Student: The target is an acyl carrier protein from Actinomycetes.

Target sequence: MDQAFVDTLRPHLRYLTPEQELRPEDRLRDLGLNSMQAIDLVFDLEDNCGVTLPDDQLTDANFETAGSLWAAVESARSASLQDAR

Starting minibinder: SEEERVAYRAINKVYEAIELAKKGEITEEKTRAIVRVVKILAAKLADAPELRKALIELLQKAIESGAFSKEISESFAEVVKSLKQ

The predicted pose of the binder on its target:
């Protein structure tokens, strides 16, 4: 997971301490990401990483773990770089 | 008031999207993602009548602006309808 993604996600994870590393298997809800924080995070991903998650990727499954969210972000980033189409 | 903070941020994002759409500076993909986020948020504002009203008024302005496609405007209208119940 790249640093820009981690830096954008980390402020929304109130239970992740500065000493803990964010791992792909970490469950975001267990780290403090509720439904409202997830909406807030979608906006931060757009503002800070230039990534717009397609509307069909805004699912509970994609927000289950850091790894699942990273996969959605990575896919959307590739599509965004092709936004001329 | 976490819900209120996130809801106000979402309202500001819709407002910003309207201004960008008027300038032709927003993609349909980004607009569809905003519609999806607003739709999710609308389902969670059941206990916040003032925020629901503010969102209704803003979405009606978005529809009236003529800056969005017919598909997007119809999606905004559906959200408004669900907010009024």
């Amino acid at each position: 997971m790249d640093q820009a993604f981690v830096d954008t996600l980390r402020p929304h994870l109130r239970y992740l301490t500065p000493e803990q590393e964010l791992r792909p298997e970490d469950r975001l809800r267990d780290l403090g990401l509720n439904s409202m924080q997830a909406i807030d995070l979608v906006f931060d991903l757009e503002d800070n990483c230039g990534v717009t998650l397609p509307d069909d990727q805004l699912t509970d499954a994609n927000f289950e773990t850091a790894g699942s969210l990273w996969a959605a972000v990575e896919s959307a980033r590739s599509a965004s770089l092709q936004d001329a189409r | 008031s976490e819900e209120e903070r996130v809801a106000y941020r979402a309202i500001n994002k819709v407002y910003e999207a309207i201004e960008l759409a008027k300038k032709g500076e927003i993609t349909e993909e980004k607009t569809r993602a905003i519609v999806r986020v607003v739709k999710i948020l609308a389902a969670k504002l059941a206990d916040a009548p003032e925020l629901r009203k503010a969102l209704i008024e803003l979405l009606q302005k978005a529809i009236e602006s003529g800056a969005f496609s017919k598909e997007i405007s119809e999606s905004f209208a559906e959200v408004v309808k669900s907010l009024k119940q």

Tutor: All structures and binding outcomes here are computed estimates, not measurements.

Student: Do Glu29→Asp and Val37→Thr leave the target bound more firmly than the starting design does? On the binder's second helix, Glu29 grazes target Thr52 and Pro54, while Val37 rests against target Phe43.

Tutor: No, just as firmly in the prediction, so the start remains the running best. Asp29 still grazes Thr52, and Thr37 still meets Phe43, probably because threonine has much the same branched shape as valine.

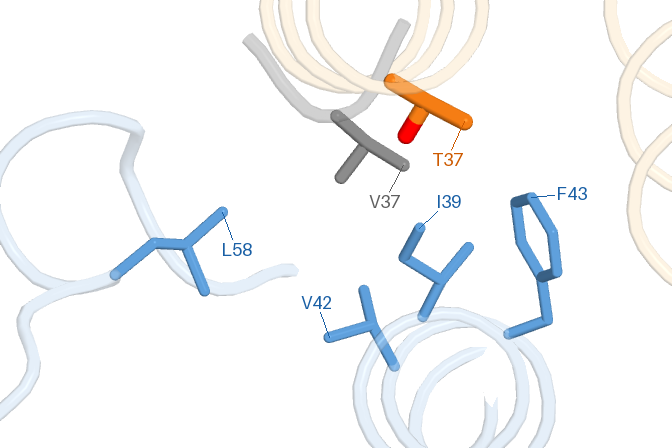
Val37→Thr beside target Ile39, Val42, Phe43 and Leu58, with the old side chain gray, the new one orange and target residues blue. In every panel, a dashed line is a polar contact in that particular model; the text counts only contacts that most of the models share.

Student: What would you anticipate from Val6→Leu with Arg9→Asn? On the first helix, Val6 touches target Met36, Ile39 and Asp40. Arg9 lies against target Phe43 and forms salt bridges with Asp40, Asp44 and Asp47.

Tutor: A predicted decline, with no reliable placement of the binder. Short, neutral asparagine could not replace those salt bridges, which is a plausible cause, though leucine may contribute.

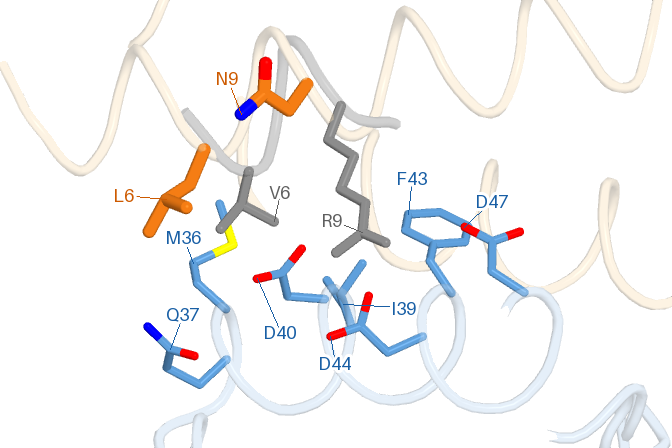
Val6→Leu and Arg9→Asn laid onto the earlier pose, near target Met36, Asp40, Phe43, Asp44 and Asp47.

Student: Will Glu50→Lys let the binder engage more strongly? This third-helix glutamate has no lasting contact with the target.

Tutor: No, less strongly, according to the model. The bound arrangement is uncertain, and the contacts don't explain the loss.

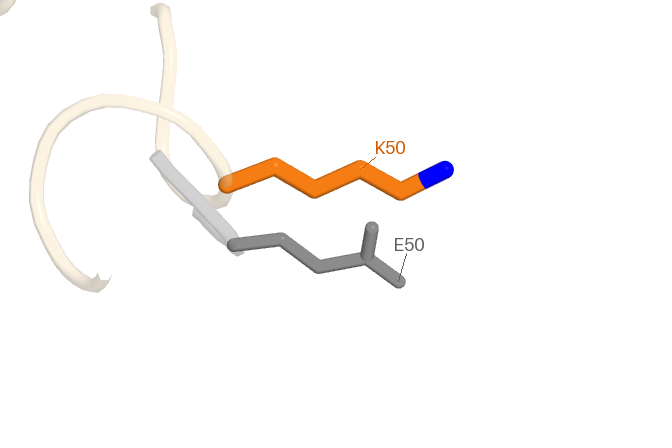
Glu50→Lys, with no target residue near enough to draw.

Student: How would you characterise the impact of Lys13→Arg on the bound state? This first-helix lysine touches target Phe43 and pairs with Asp47.

Tutor: The bound state is predicted to be destabilised. Arginine keeps the charge, and without a trustworthy pose the cause is unclear. We stay with the starting design.

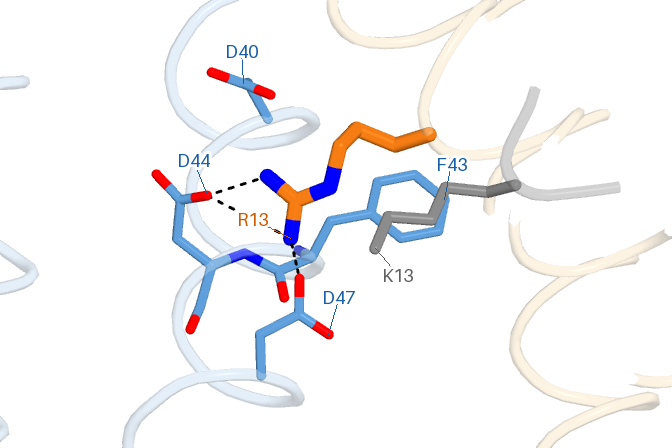
Lys13→Arg near target Asp40, Phe43, Asp44 and Asp47.

Student: Characterise the binding outcome of Val6→Ile with Ala33→Gln. Val6 sits against target Met36, Ile39 and Asp40, while Ala33, on the second helix, hardly reaches target Thr52, Leu53, Asp55 and Leu58.

Tutor: Improved binding is predicted, and this becomes the running best. Ile6 adds target Gln37 to its contacts, while Gln33 touches target Val42 and hydrogen-bonds to Glu46. Both larger side chains may fill spare room, but this step cannot divide the credit.

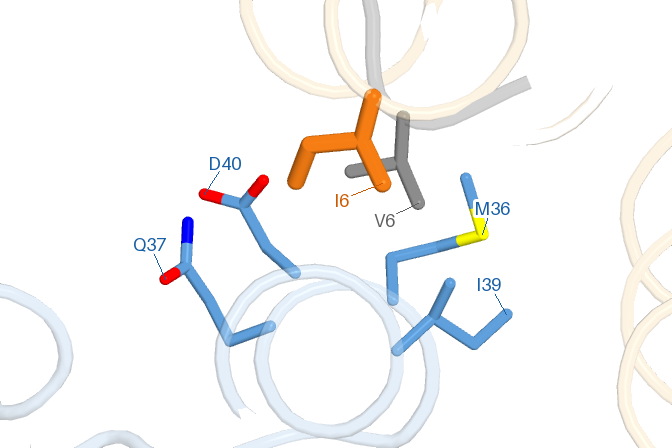
Val6→Ile beside target Met36, Gln37, Ile39 and Asp40.

Student: I'm curious whether Lys13→Arg with Lys44→Asn holds the target more firmly than the running best does. Lys13 meets target Phe43 and Asp47, and Lys44, on the second helix, leans on target Met36.

Tutor: Yes, more firmly in the model, and both changes carry forward. Arg13 keeps Phe43 and forms salt bridges with target Asp40, Asp44 and Asp47, while Asn44 keeps Met36. Arginine alone hurts the starting design, so the gain may depend on Asn44 or on the changes already adopted.

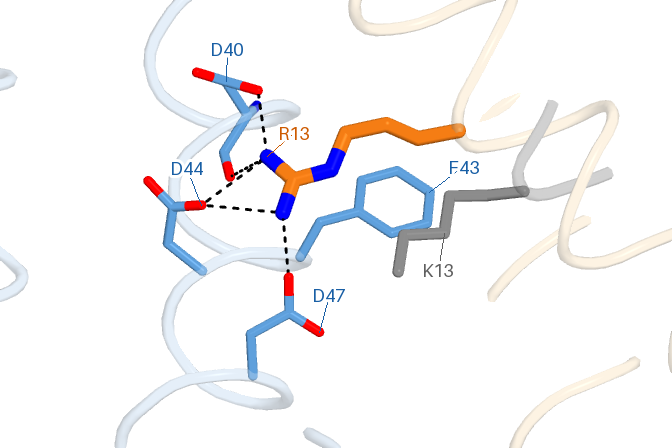
Lys13→Arg among target Asp40, Phe43, Asp44 and Asp47.

Student: If you tried Arg36→Gly, what would you anticipate? This second-helix arginine lies against target Leu58 and hydrogen-bonds to its backbone.

Tutor: A large predicted improvement, giving a new running best. Gly36 only skims target Asp55 and Leu58, but binder Glu2, Glu3 and Ile6 regain contacts with target Gln37, Met36 and Ile39, respectively. Perhaps the bulky arginine keeps the rest of the binder from settling, at a cost greater than its own contacts repay.

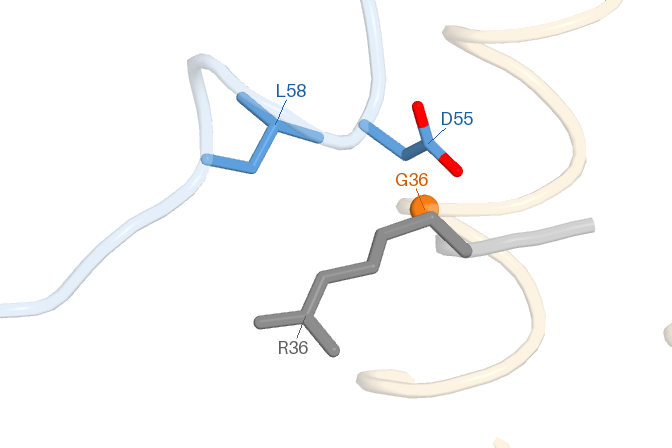
Arg36→Gly opposite target Asp55 and Leu58.

Student: Will Glu2→Gln make the binder engage more strongly? Early in the first helix, Glu2 hydrogen-bonds to target Gln37 but sits near the similarly charged Asp40.

Tutor: No, about as strongly in the prediction, so Glu2 stays. Gln2 scarcely reaches Gln37, and losing the hydrogen bond may cancel any relief from repulsion.

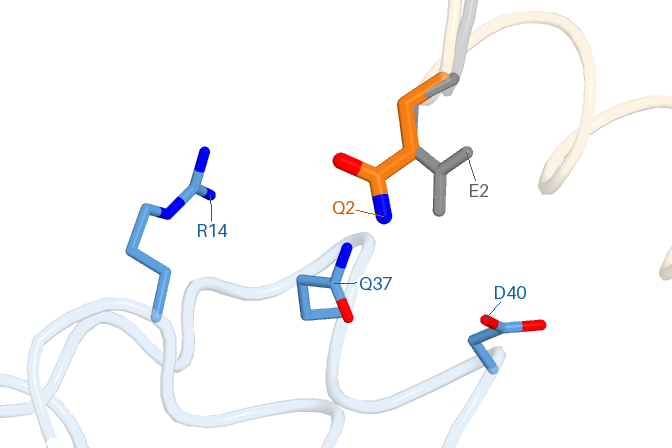
Glu2→Gln near target Arg14, Gln37 and Asp40.

Student: How does Arg9→His affect the bound state? Arg9 still touches target Phe43 and pairs with Asp40, Asp44 and Asp47.

Tutor: The modelled bound state is destabilised. His9 keeps Phe43 and hydrogen-bonds to Asp40, but the salt bridges disappear. Histidine is shorter and mostly uncharged, so it probably serves this acidic cluster poorly.

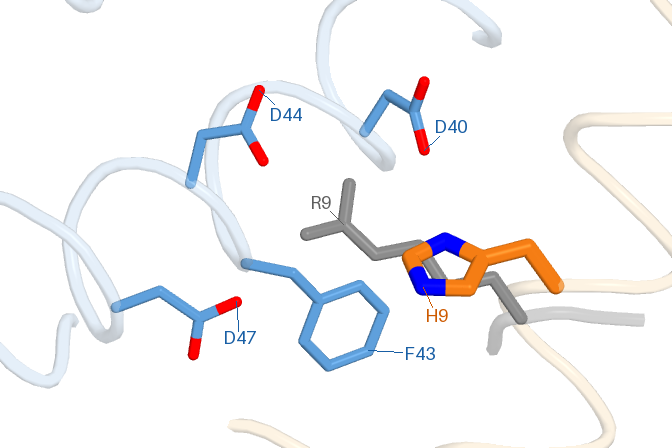
Arg9→His facing target Asp40, Phe43, Asp44 and Asp47.

Student: Characterise the outcome of Ile6→Val alone. Ile6 nestles among target Met36, Gln37, Ile39 and Asp40.

Tutor: Impaired binding is predicted. Val6 retains Met36 and Asp40 but loses Gln37 and Ile39. This isolates isoleucine's benefit, which likely comes from its extra carbon filling space against the target helix.

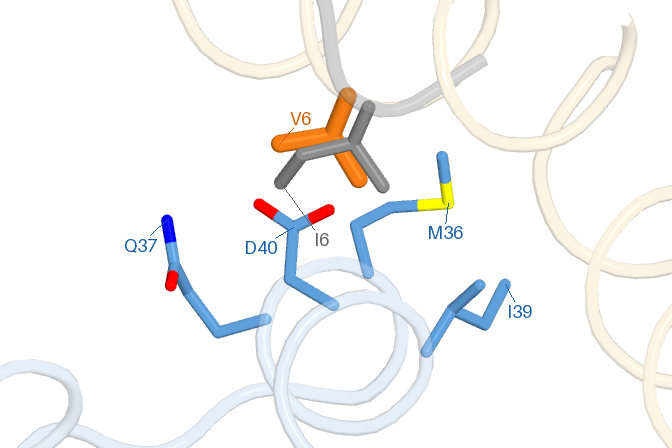
Ile6→Val against target Met36, Gln37, Ile39 and Asp40.

Student: Does Gln33→Phe leave the target more firmly bound? In the running best, Gln33 lies against target Val42, Phe43, Thr52 and Leu53.

Tutor: No, less firmly in the prediction. Phe33 keeps those partners and adds target Glu46, but binder Lys30 loses target Thr52 and binder Ile40 loses target Ser35. The rigid ring may be too bulky here, nudging other residues out of contact.

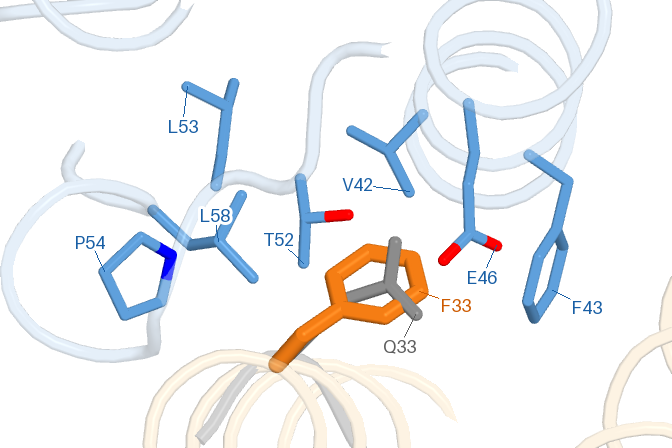
Gln33→Phe among target Val42, Phe43, Glu46, Thr52 and Leu53.

Student: What would you expect from Leu20→Glu with Glu29→Arg? Leu20, on the first helix, makes no regular target contact. Glu29 touches target Thr52 and lies near the negative Asp83.

Tutor: Essentially no change in computed binding, and neither is kept. Arg29 hydrogen-bonds to the backbone of target Thr52 and reaches Pro54 and Ala76. However, binder Lys30 loses target Thr52 and binder Gln33 loses target Phe43, so the gains may be offset.

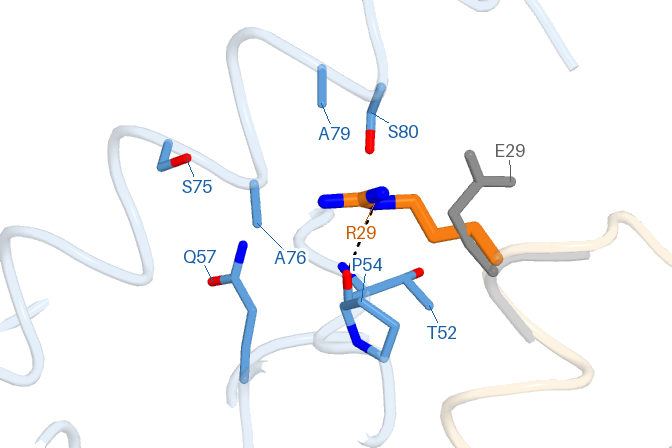
Glu29→Arg near target Thr52, Pro54 and Ala76.

Student: Will Ile6→Val with Arg32→Glu let the binder engage more strongly? Ile6 contacts target Met36, Gln37, Ile39 and Asp40. Arg32, on the second helix, rests on target Pro54 and shares a backbone-to-backbone hydrogen bond with Asp55.

Tutor: No, far less strongly in the model. Val6 again loses Gln37 and Ile39. Glu32 keeps the old contacts but puts a negative charge beside Asp55, and binder Arg5 loses its salt bridge to target Asp40. The drop exceeds that of valine alone, suggesting that repulsion adds to the damage.

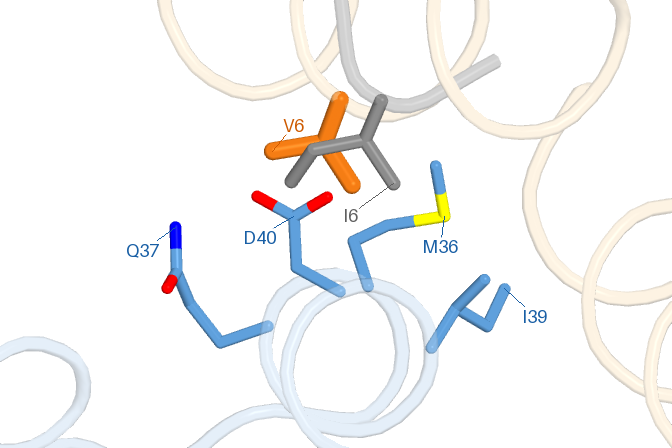
Ile6→Val beside target Met36, Gln37, Ile39 and Asp40.

Student: What is the impact of Arg13→Tyr on the bound state? In the running best, Arg13 lies on target Phe43 and now pairs with Glu46 and Asp47.

Tutor: It is predicted to be destabilised. Tyr13 keeps Phe43 and hydrogen-bonds to Asp47, without the salt bridges. Binder Lys30, Gln33 and Ile40 also lose contacts, so the bulky ring may disturb the wider fit.

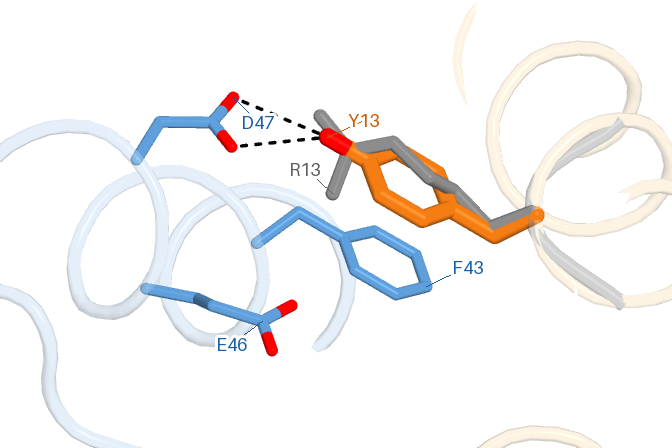
Arg13→Tyr beside target Phe43, Glu46 and Asp47.

Student: Characterise the outcome of Arg13→Lys, starting from those same contacts.

Tutor: Binding is essentially unchanged in the model, and Arg13 stays. Lys13 touches target Phe43 without forming salt bridges, which suggests that those bridges add little here.

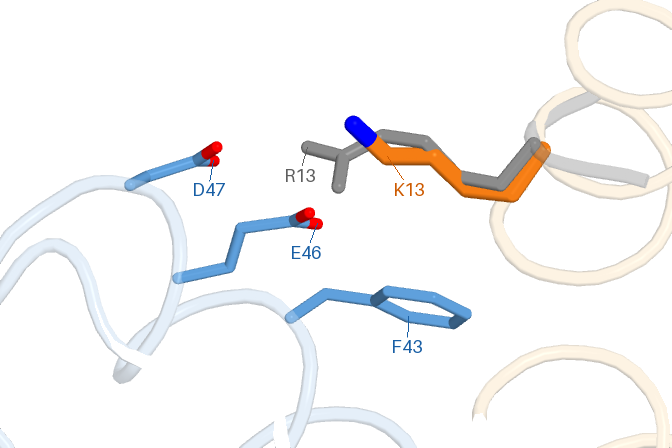
Arg13→Lys beside target Phe43, Glu46 and Asp47.

Student: Is the target held more firmly with Arg32→Gly and Val37→Met? Arg32 meets target Pro54 and the Asp55 backbone, while Val37 meets target Phe43.

Tutor: No, less firmly, by the prediction. Gly32 keeps the backbone bond but loses Pro54. Met37 adds target Ile39, yet binder Gln33 and Ile40 lose target Leu53 and Leu58, respectively. Either lost packing at glycine or crowding by methionine could be responsible.

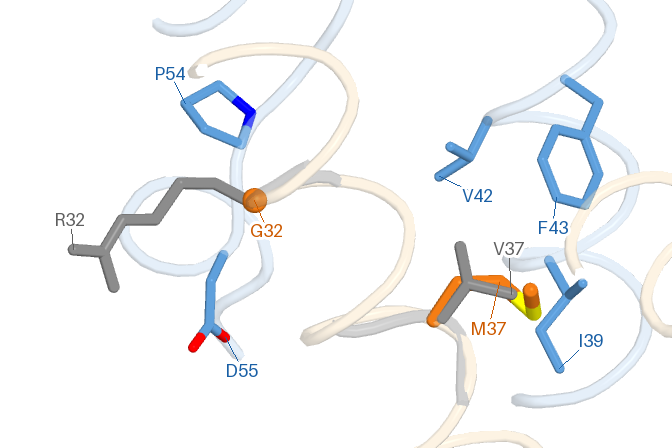
Val37→Met and Arg32→Gly with target Ile39, Phe43, Pro54 and Asp55.

Student: What would you anticipate from Leu20→Glu with Glu29→Met? Leu20 has no stable target partner, and Glu29 sits against target Thr52, near Asp83.

Tutor: Essentially no change in predicted binding. Met29 touches target Thr52 and Pro54 and removes the like charge, but binder Lys30 and Gln33 again lose contacts. This looks like another even trade, and the running best stands.

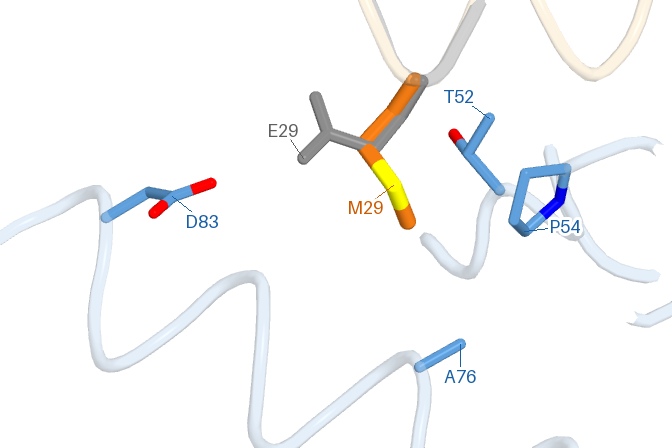
Glu29→Met near target Thr52, Pro54, Ala76 and Asp83.

Student: Will Arg13→His with Ser82→Asp let the binder engage more strongly? Arg13 meets target Phe43, Glu46 and Asp47, while Ser82, on the fourth helix, has no persistent target contact.

Tutor: No, about as strongly in the model, so neither is adopted. His13 keeps only Phe43, and Asp82 gains no partner. Again the salt bridges at position 13 appear dispensable, so lost charge alone is unlikely to explain tyrosine's result.

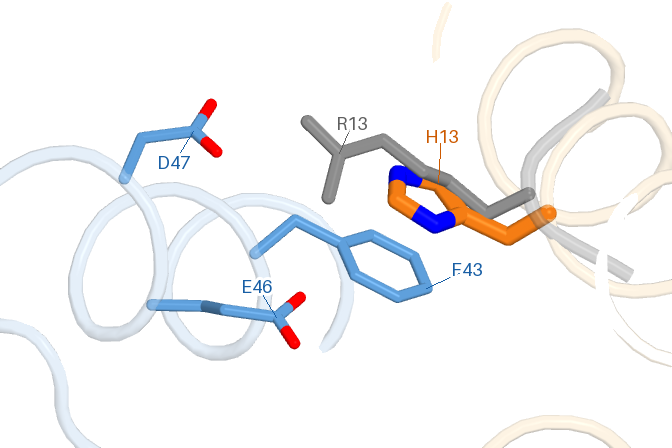
Arg13→His beside target Phe43, Glu46 and Asp47.

Student: How do Glu3→Leu and Arg32→Val affect the bound state? Glu3, on the first helix, touches target Met36, and Arg32 meets target Pro54 and the Asp55 backbone.

Tutor: The modelled bound state is destabilised. Leu3 only brushes Met36. Val32 touches target Pro54, Asp55 and Asp56 but lacks the backbone bond, and binder Gln33 and Leu41 lose some packing. The binder may sit differently, though neither change can be singled out.

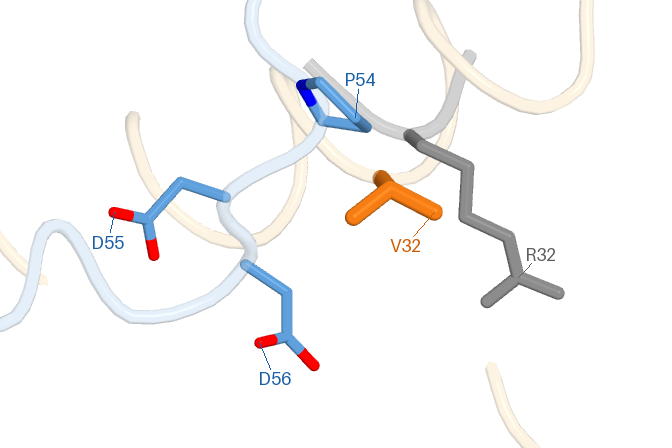
Arg32→Val near target Pro54, Asp55 and Asp56.

Student: Which design is best overall?

Tutor: The one carrying Val6→Ile, Lys13→Arg, Ala33→Gln, Arg36→Gly and Lys44→Asn. It is predicted to bind far better than the start, with a confidently modelled interface.

Its sequence: SEEERIAYRAINRVYEAIELAKKGEITEEKTRQIVGVVKILAANLADAPELRKALIELLQKAIESGAFSKEISESFAEVVKSLKQ

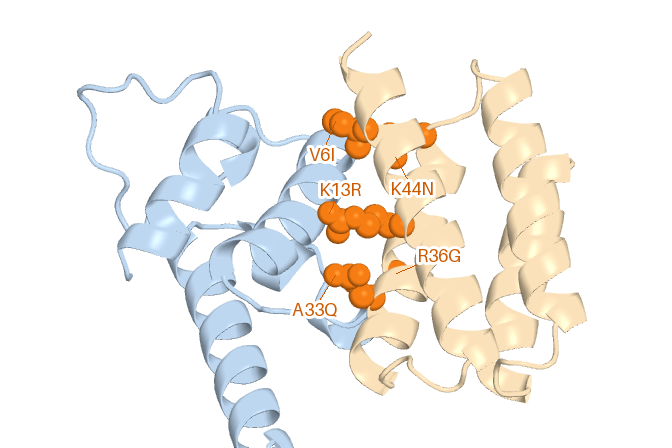
The whole final complex, with the target pale blue, the binder pale orange and side chains that differ from the start as orange spheres.

Student: What does this target want from a binder?

Tutor: The predictions favor two helices covering target Met36, Ile39 and Phe43, with positive charges facing the neighbouring acids. On the binder's first helix, that means isoleucine rather than valine at 6, and arginine at 9 to reach target Asp40, Asp44 and Asp47. Binder Arg5 and Lys30 supply further salt bridges. In the best design, position 13 accepts arginine, lysine or histidine against target Phe43, while tyrosine fares worse.

On the second helix, they favor glycine over arginine at 36, glutamine over phenylalanine at 33, and probably a compact residue at 37, with Ile40 and Leu41 providing hydrophobic packing. Binder Arg32 seems worth keeping against target Pro54, though it is never changed alone, whereas position 29 tolerates varied side chains. The predictions argue against a negative charge beside target Asp55, and against bulk that gains local contacts while costing its neighbours theirs.